Researcher: The target is a DUF3634 family protein from Puniceicoccales: MKIASTIRRFLPGTAFVIEIRQGEIRQHSSQKIPSPFLSTLKDKLESEAIESGAIYGVRQSNNITLAFSKEIPKNMRQPLLNTWHIHKQKFR

The starting binder is a nanobody, numbered sequentially along its chain: QVQLVESGGGLVQAGGSLKVSCAASGRTISDDTMAWFRQAPGKEREFVSGINGNGITYYADSVKGRFTISRDNTKNTVSLQMDSLKPEDTAVYYCAADDDPDSYSTKPEDYDYWGQGTQVTVSS

Backbone model:
């Protein structure tokens, strides 16, 4: 139920959800998620052995910010935010 | 020792407005993800709105545009302004807290602290 009631996965204002199941990424996005961000994410998931969780892109005041499920360790969060900020303008 | 206490519920006519508030004690909620859930008789508790520690506000589709969540860190409270109320909004409204500031969860099981609820009744 990672995107709880999967059909209703997108709360209003959600630009994307990256779901992790058994170590694998499933993307649910209205636009392409920048490849450099995804590459960084995949590298960190492997190095931290993350098997499940979610990363959310949330539209807020003309910006997209990240939110995280509990399975995403705190030490991964700021680096992902930093990489997102570098590449977020590519997300149409 | 942690308590969340909701207030502000009541009876209101359809189309009216009501503000419910949640006061926290035993814990500072300024960095928590706070959420409102509601439960109508015979139904499961459902997500209404949340505000995380980073200031992201989020809403169920059924209430977006009508409800506004806010936080007052001076008073250690979170509030829900409910406008354009409909009979289908009738429910007990519960305040919930999750100590993870980065959350975006709509799942009741992700919230560790709960209030006892306040009744909101919207008449036709």
């Amino acid at each position: 139920m990672k995107i709880a009631s999967t059909i209703r996965r997108f709360l209003p204002g959600t630009a994307f959800v990256i779901e992790i199941r058994q170590g694998e990424i499933r993307q649910h996005s209205s636009q392409k998620i920048p490849s450099p961000f995804l590459s960084t994410l995949k590298d960190k998931l492997e190095s931290e052995a993350i098997e499940s969780g979610a990363i959310y892109g949330v539209r807020q005041s003309n910006n997209i910010t990240l939110a995280f499920s509990k399975e995403i360790p705190k030490n991964m969060r700021q680096p992902l935010l930093n990489t997102w900020h570098i590449h977020k303008q590519k997300f149409r | 020792q942690v308590q969340l206490v909701e207030s502000g519920g009541g009876l209101v006519q359809a189309g009216g407005s009501l503000k419910v508030s949640c006061a926290a004690s035993g814990r500072t909620i300024s960095d928590d993800t706070m959420a409102w859930f509601r439960q109508a008789p015979g139904k499961e508790r459902e997500f209404v709105s949340g505000i995380n520690g980073n200031g992201i506000t989020y809403y169920a589709d059924s209430v977006k545009g009508r409800f506004t969540i806010s936080r007052d860190n001076t008073k250690n409270t979170v509030s829900l302004q409910m406008d354009s109320l409909k009979p289908e909004d009738t429910a007990v409204y519960y305040c919930a807290a999750d100590d993870d500031p980065d959350s975006y969860s709509t799942k009741p099981e992700d919230y560790d602290y709960w209030g006892q609820g306040t009744q909101v009744t919207v008449s036709s």

What is the site like?

Modeller: The target presents strand residues Tyr56, Val58, Gln60, Thr65, Ala67 and Phe68, loop residues including Leu11, Pro12, Thr14 and Lys70, and Arg77 on a helix. Every structure and binding verdict here comes from computation, not experiment.

Researcher: Each candidate mutates the reference, our best binder so far. In CDR3, Asp100 forms a salt bridge with target Arg77, and Pro101 grazes target Lys74. Would D100N with P101A be a gain or a loss?

Modeller: A large predicted loss, with no reliable pose. Removing the charge or loosening the loop could be responsible.

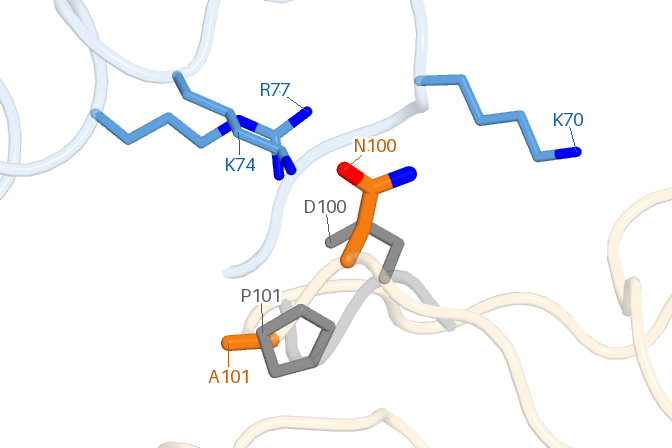
D100N and P101A near target Lys70, Lys74 and Arg77, with old side chains gray, new ones orange and target residues blue. Each close-up shows one of several predicted models, with close polar atoms joined by dashes; some don't hold up in repeat predictions, and the text doesn't count them.

Researcher: In CDR2, Thr57 brushes target Gln60, and Tyr59 brushes target Leu11 and Pro12. Do T57P and Y59L push affinity up or down?

Modeller: Far down, in the prediction, and the pose is uncertain. Such light contacts explain little; proline may distort the binder's backbone.

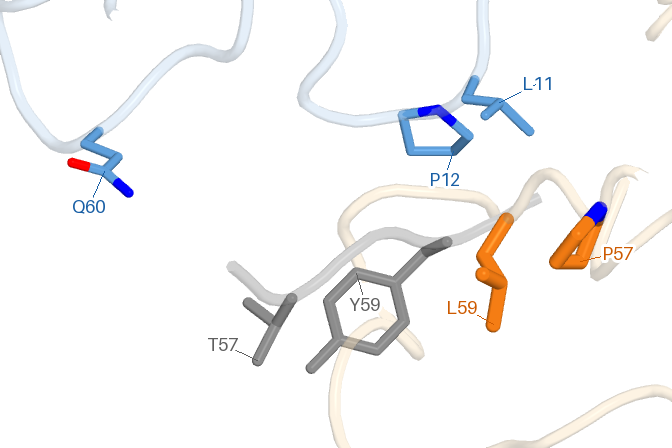
T57P and Y59L near target Leu11, Pro12 and Gln60.

Researcher: CDR3's Asp98 pairs with target Lys70, while Ser103 skims target Ala67 and Phe68. Would D98S with S103Y hurt binding?

Modeller: Yes, it's predicted to hurt badly, leaving no dependable pose. Serine gives up the charge pairing, and tyrosine may not fit.

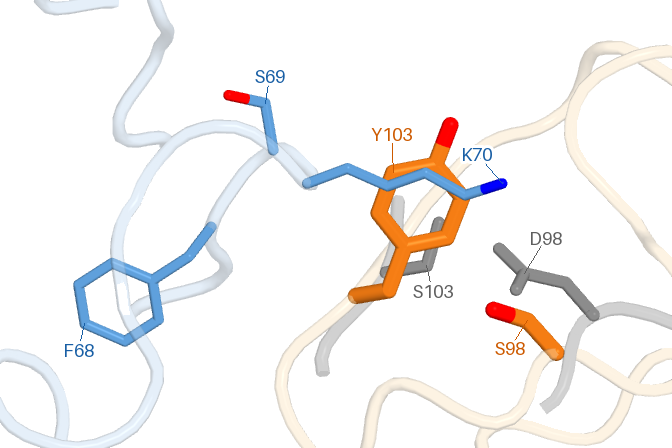
D98S and S103Y near target Phe68, Ser69 and Lys70.

Researcher: CDR1's Asp31 has no steady contact, and CDR3's Thr106 rests on target Leu11. Where does D31T with T106S land relative to the reference?

Modeller: Above it, as modelled, so both mutations carry forward. Thr31 makes no lasting contact and Ser106 still meets Leu11, so the contacts don't explain the gain.

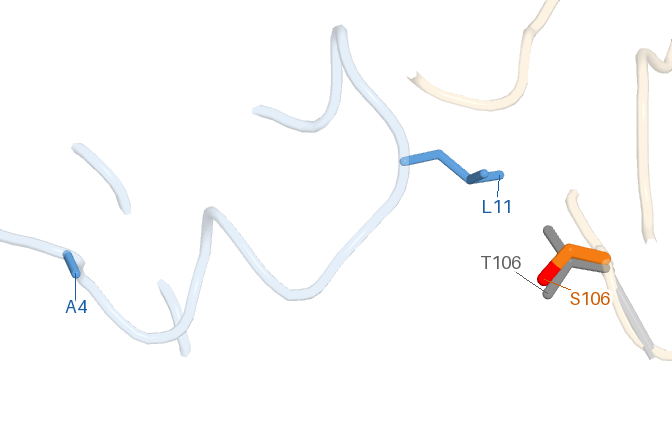
T106S near target Ala4 and Leu11.

Researcher: Asp98 and Asp100 form salt bridges with target Lys70 and Arg77, respectively. How do D98E and D100N affect the favourability of binding?

Modeller: It is predicted to rise, making this the reference. Glu98 keeps its bridge and also packs against Lys70. Asn100 lies against Lys70 and hydrogen-bonds to Arg77 and the target's Phe68 backbone. Binder Asp110 and Asp112 now engage Lys70 too, though some packing on target Val58 and Arg77 goes. Glutamate's reach and asparagine's ability to donate hydrogen bonds may both help.

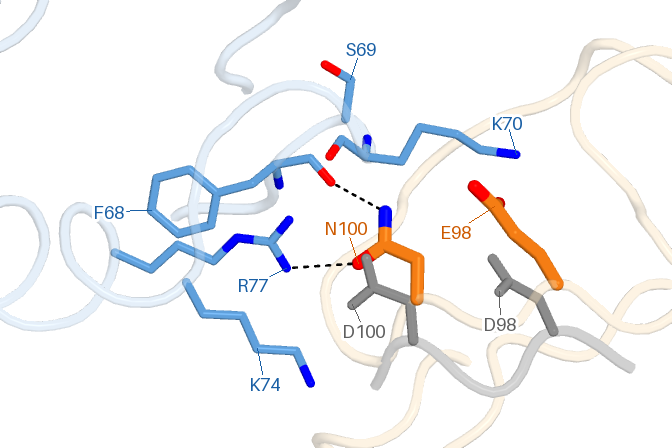
D98E and D100N near target Phe68, Lys70 and Arg77.

Researcher: Asn100 holds that network, and Ser106 touches target Leu11. Are N100D and S106V together a gain or a loss?

Modeller: A predicted loss. Asp100 regains the Arg77 salt bridge but drops its Phe68 and Lys70 contacts, and binder Asp112 releases Lys70. Val106 still touches Leu11. The amide network may outweigh the salt bridge, though valine could share the blame.

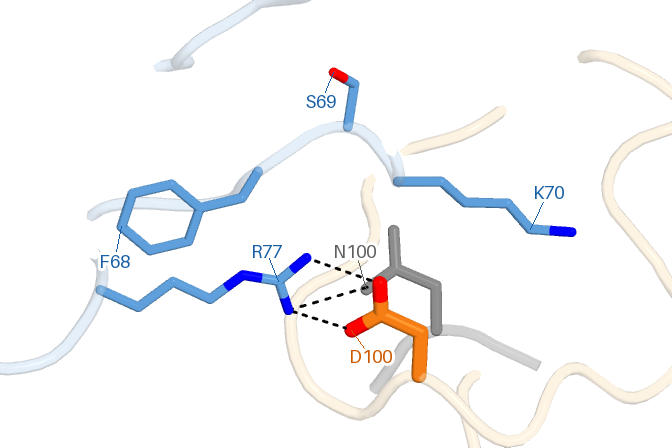
N100D near target Phe68, Lys70 and Arg77.

Researcher: Tyr59 grazes target Leu11 and Pro12. CDR3's Tyr104 packs against target Leu11, Thr14, Tyr56, Val58 and Ala67, and hydrogen-bonds to Thr14. Do Y59W and Y104N move affinity up or down?

Modeller: Sharply down, by prediction, with no settled pose. Small, polar asparagine probably cannot cover that largely hydrophobic patch, although tryptophan may also interfere.

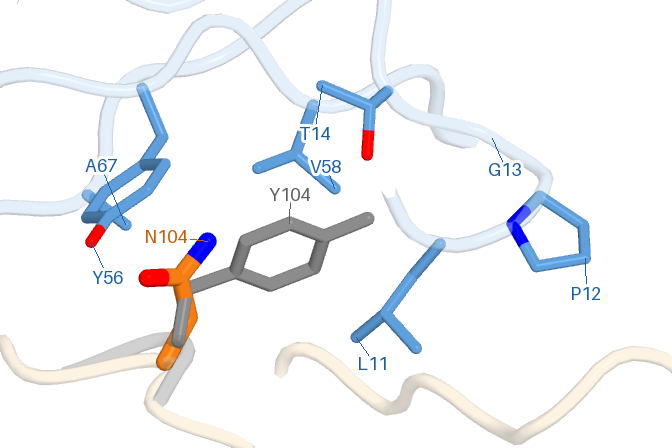
Y104N, overlaid on the reference pose, near target Leu11, Thr14, Tyr56 and Val58.

Researcher: CDR2's Ile56 sits against target Gln60 and Thr65, and Ser106 against Leu11. Would I56F with S106T hurt?

Modeller: Yes, heavily, the prediction says. Phe56 keeps Gln60 but trades Thr65 for target Val58, while Thr106 stays on Leu11. The ring may fit less well, but this also undoes part of an earlier gain.

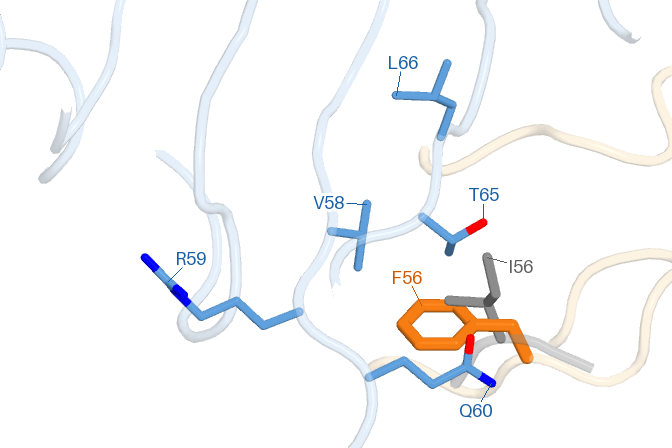
I56F near target Val58, Gln60 and Thr65.

Researcher: Pro101 now brushes target Arg77, and Ser103 skims Ala67 and Phe68. Where does P101Y with S103Y land?

Modeller: Far below the reference in predicted binding, without a trustworthy pose. Two bulky rings plausibly crowd this stretch of CDR3.

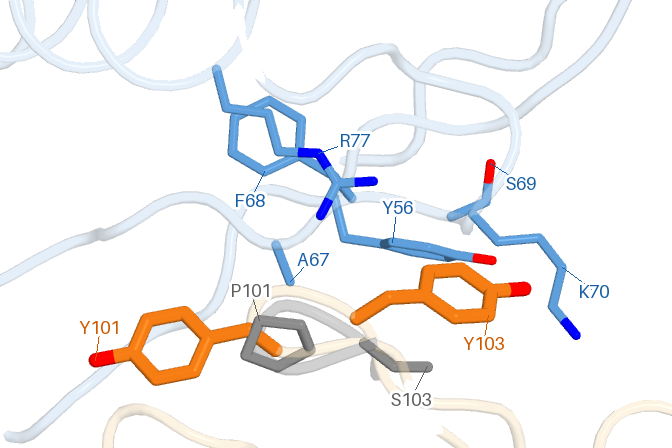
P101Y and S103Y, overlaid on the reference pose, near target Ala67, Phe68 and Arg77.

Researcher: Glu98 bridges to target Lys70. CDR3's Asp102 bridges to Arg77, packs on Phe68 and hydrogen-bonds to it backbone to backbone. How does favourability respond to E98D with D102T?

Modeller: It falls steeply in the model, and no clear pose emerges. Asp98 was tolerated earlier, which casts suspicion on Thr102 and its missing charge.

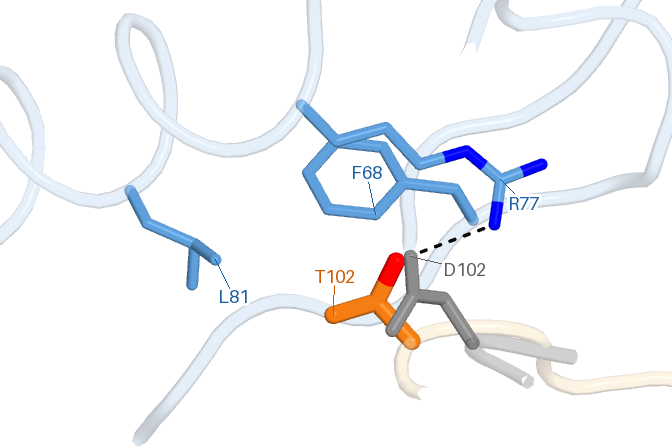
D102T near target Phe68, Arg77 and Leu81.

Researcher: Asn100 links target Phe68, Lys70 and Arg77, while Tyr104 covers the hydrophobic patch. Would N100Q with Y104V be a gain or a loss?

Modeller: A major predicted loss, with the pose unresolved. Valine lacks tyrosine's reach and hydroxyl, and glutamine may overshoot asparagine's partners.

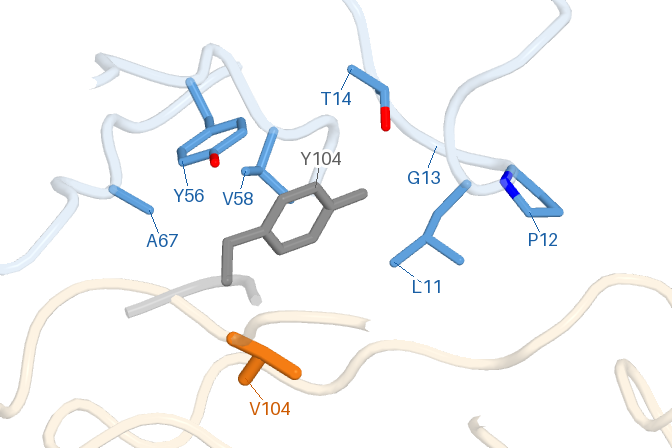
Y104V, overlaid on the reference pose, near target Leu11, Thr14, Tyr56 and Val58.

Researcher: Ile56 contacts target Gln60 and Thr65, and Tyr104 fills its patch. Do I56N and Y104L send affinity up or down?

Modeller: Well down, as computed, with no convincing pose. Hydrophobicity alone may not replace tyrosine, though Asn56 also sacrifices a nonpolar side chain.

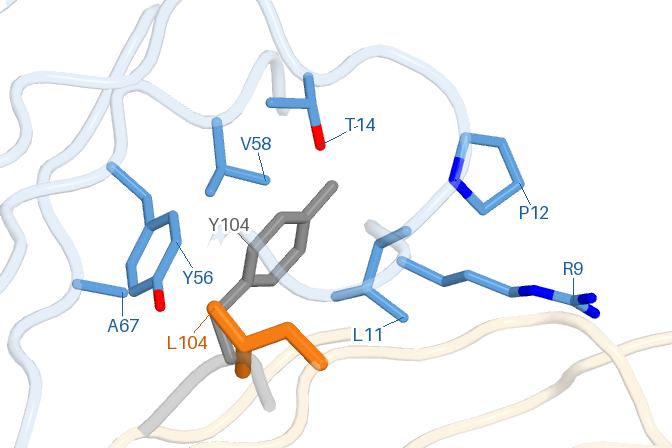
Y104L near target Leu11, Thr14, Tyr56 and Val58.

Researcher: In CDR3, Asp110 has a backbone hydrogen bond with target Lys70, and Asp112 a salt bridge. Would D110G with D112G hurt?

Modeller: Yes, severely, in the prediction, and the pose becomes doubtful. Glycines remove negative charge near the lysine and probably slacken the loop.

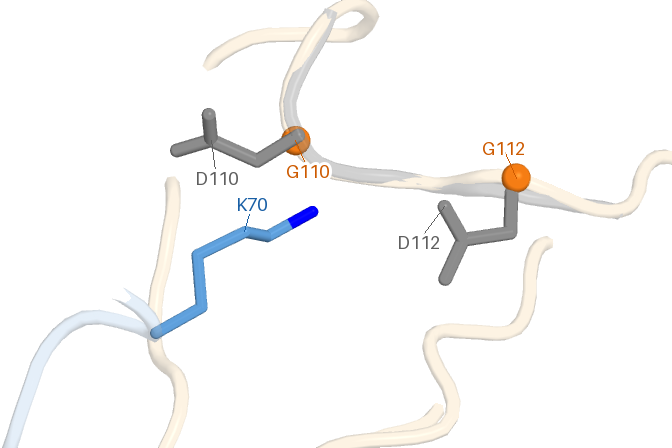
D110G and D112G, overlaid on the reference pose, near target Lys70.

Researcher: Glu98 and Asn100 both lie against target Lys70, with Asn100 also bonding to Phe68 and Arg77. Where does E98S with N100D land?

Modeller: Far below, by prediction. Ser98 has no stable contact, Asp100 only bridges to Arg77, and binder Asp110 loses its Lys70 bond. A weaker hold on Lys70 is the likely cost.

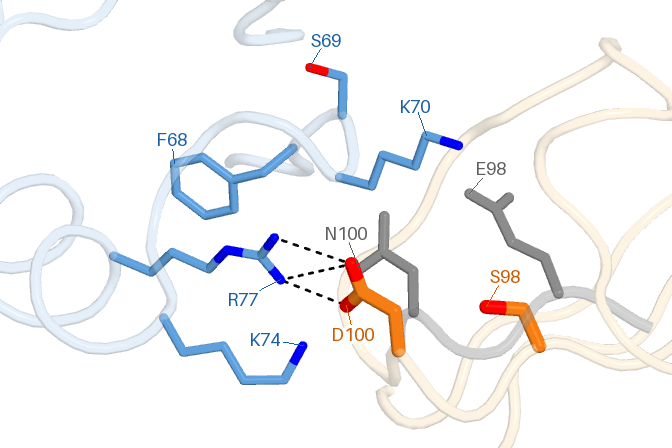
E98S and N100D near target Phe68, Lys70 and Arg77.

Researcher: Tyr104 spans its patch, sharing target Leu11 with Ser106. What do Y104T and S106A do to favourability?

Modeller: The computed favourability drops greatly, and no firm pose remains. Threonine has a hydroxyl but no ring, so it probably leaves the patch uncovered. Alanine's part is unclear.

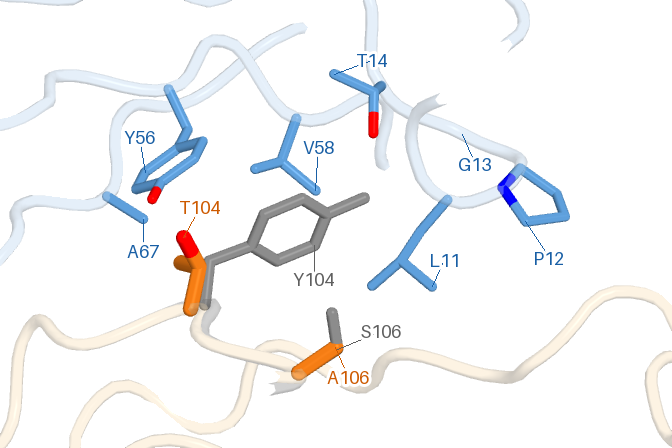
Y104T and S106A, overlaid on the reference pose, near target Leu11, Thr14 and Val58.

Researcher: CDR2's Tyr58 packs against target Leu11, and Ser103 skims Ala67 and Phe68. Would Y58F with S103G be a gain or a loss?

Modeller: A predicted gain, and the new reference. Both positions keep their contacts, so the cause is uncertain. Leucine has no use for a hydroxyl, and glycine may ease the loop's turn.

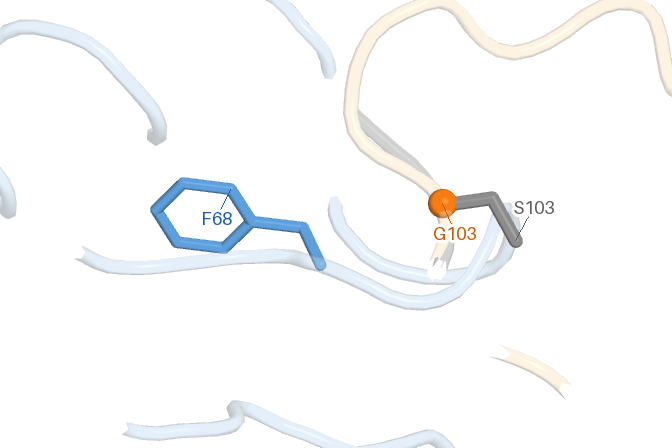
S103G near target Phe68.

Researcher: Asp102 holds target Phe68 and Arg77, while Gly103 grazes Ala67 and Phe68. Do D102N and G103F push affinity up or down?

Modeller: Far down, as modelled, with no credible pose. Asparagine cannot form the salt bridge, and phenylalanine may crowd the loop.

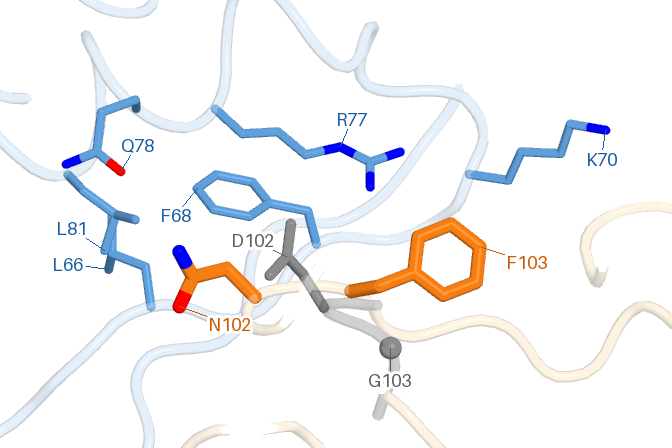
D102N and G103F near target Phe68, Lys70 and Arg77.

Researcher: Which design is best overall?

Modeller: The one carrying D31T, Y58F, D98E, D100N, S103G and T106S, predicted to bind far better than the start, with a confidently modelled interface: QVQLVESGGGLVQAGGSLKVSCAASGRTISTDTMAWFRQAPGKEREFVSGINGNGITFYADSVKGRFTISRDNTKNTVSLQMDSLKPEDTAVYYCAAEDNPDGYSSKPEDYDYWGQGTQVTVSS

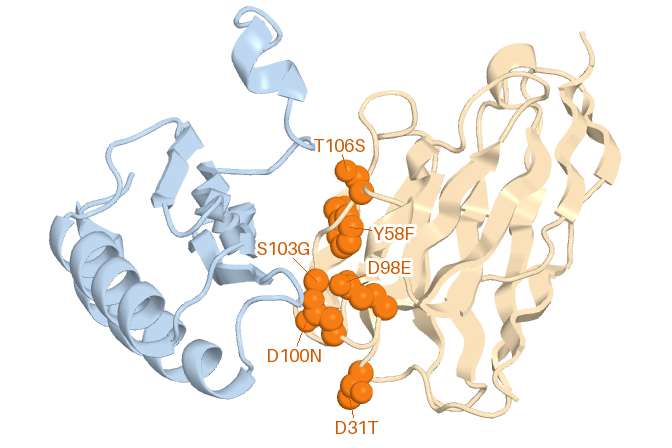
The final complex, with the target pale blue, the binder pale orange and changed side chains as orange spheres.

Researcher: What does this target want from a binder?

Modeller: Mutations came in pairs, so individual roles are inferred. The predictions favor binder Tyr104 across the patch around target Leu11, Tyr56 and Val58, with binder Phe58 and a small Ser106 also against Leu11, and Ile56 against target Gln60 and Thr65.

At target Phe68 and Arg77, they favor an amide at binder position 100 and an acid at 102. Target Lys70 suits binder Asp110 and Asp112. Glu98 arrived with a gain, though it is not among the final model's contacts.

They argue against shrinking binder Tyr104, neutralising Asp102, stripping the acids around target Lys70, replacing binder Pro101 or putting an aromatic ring at binder position 103.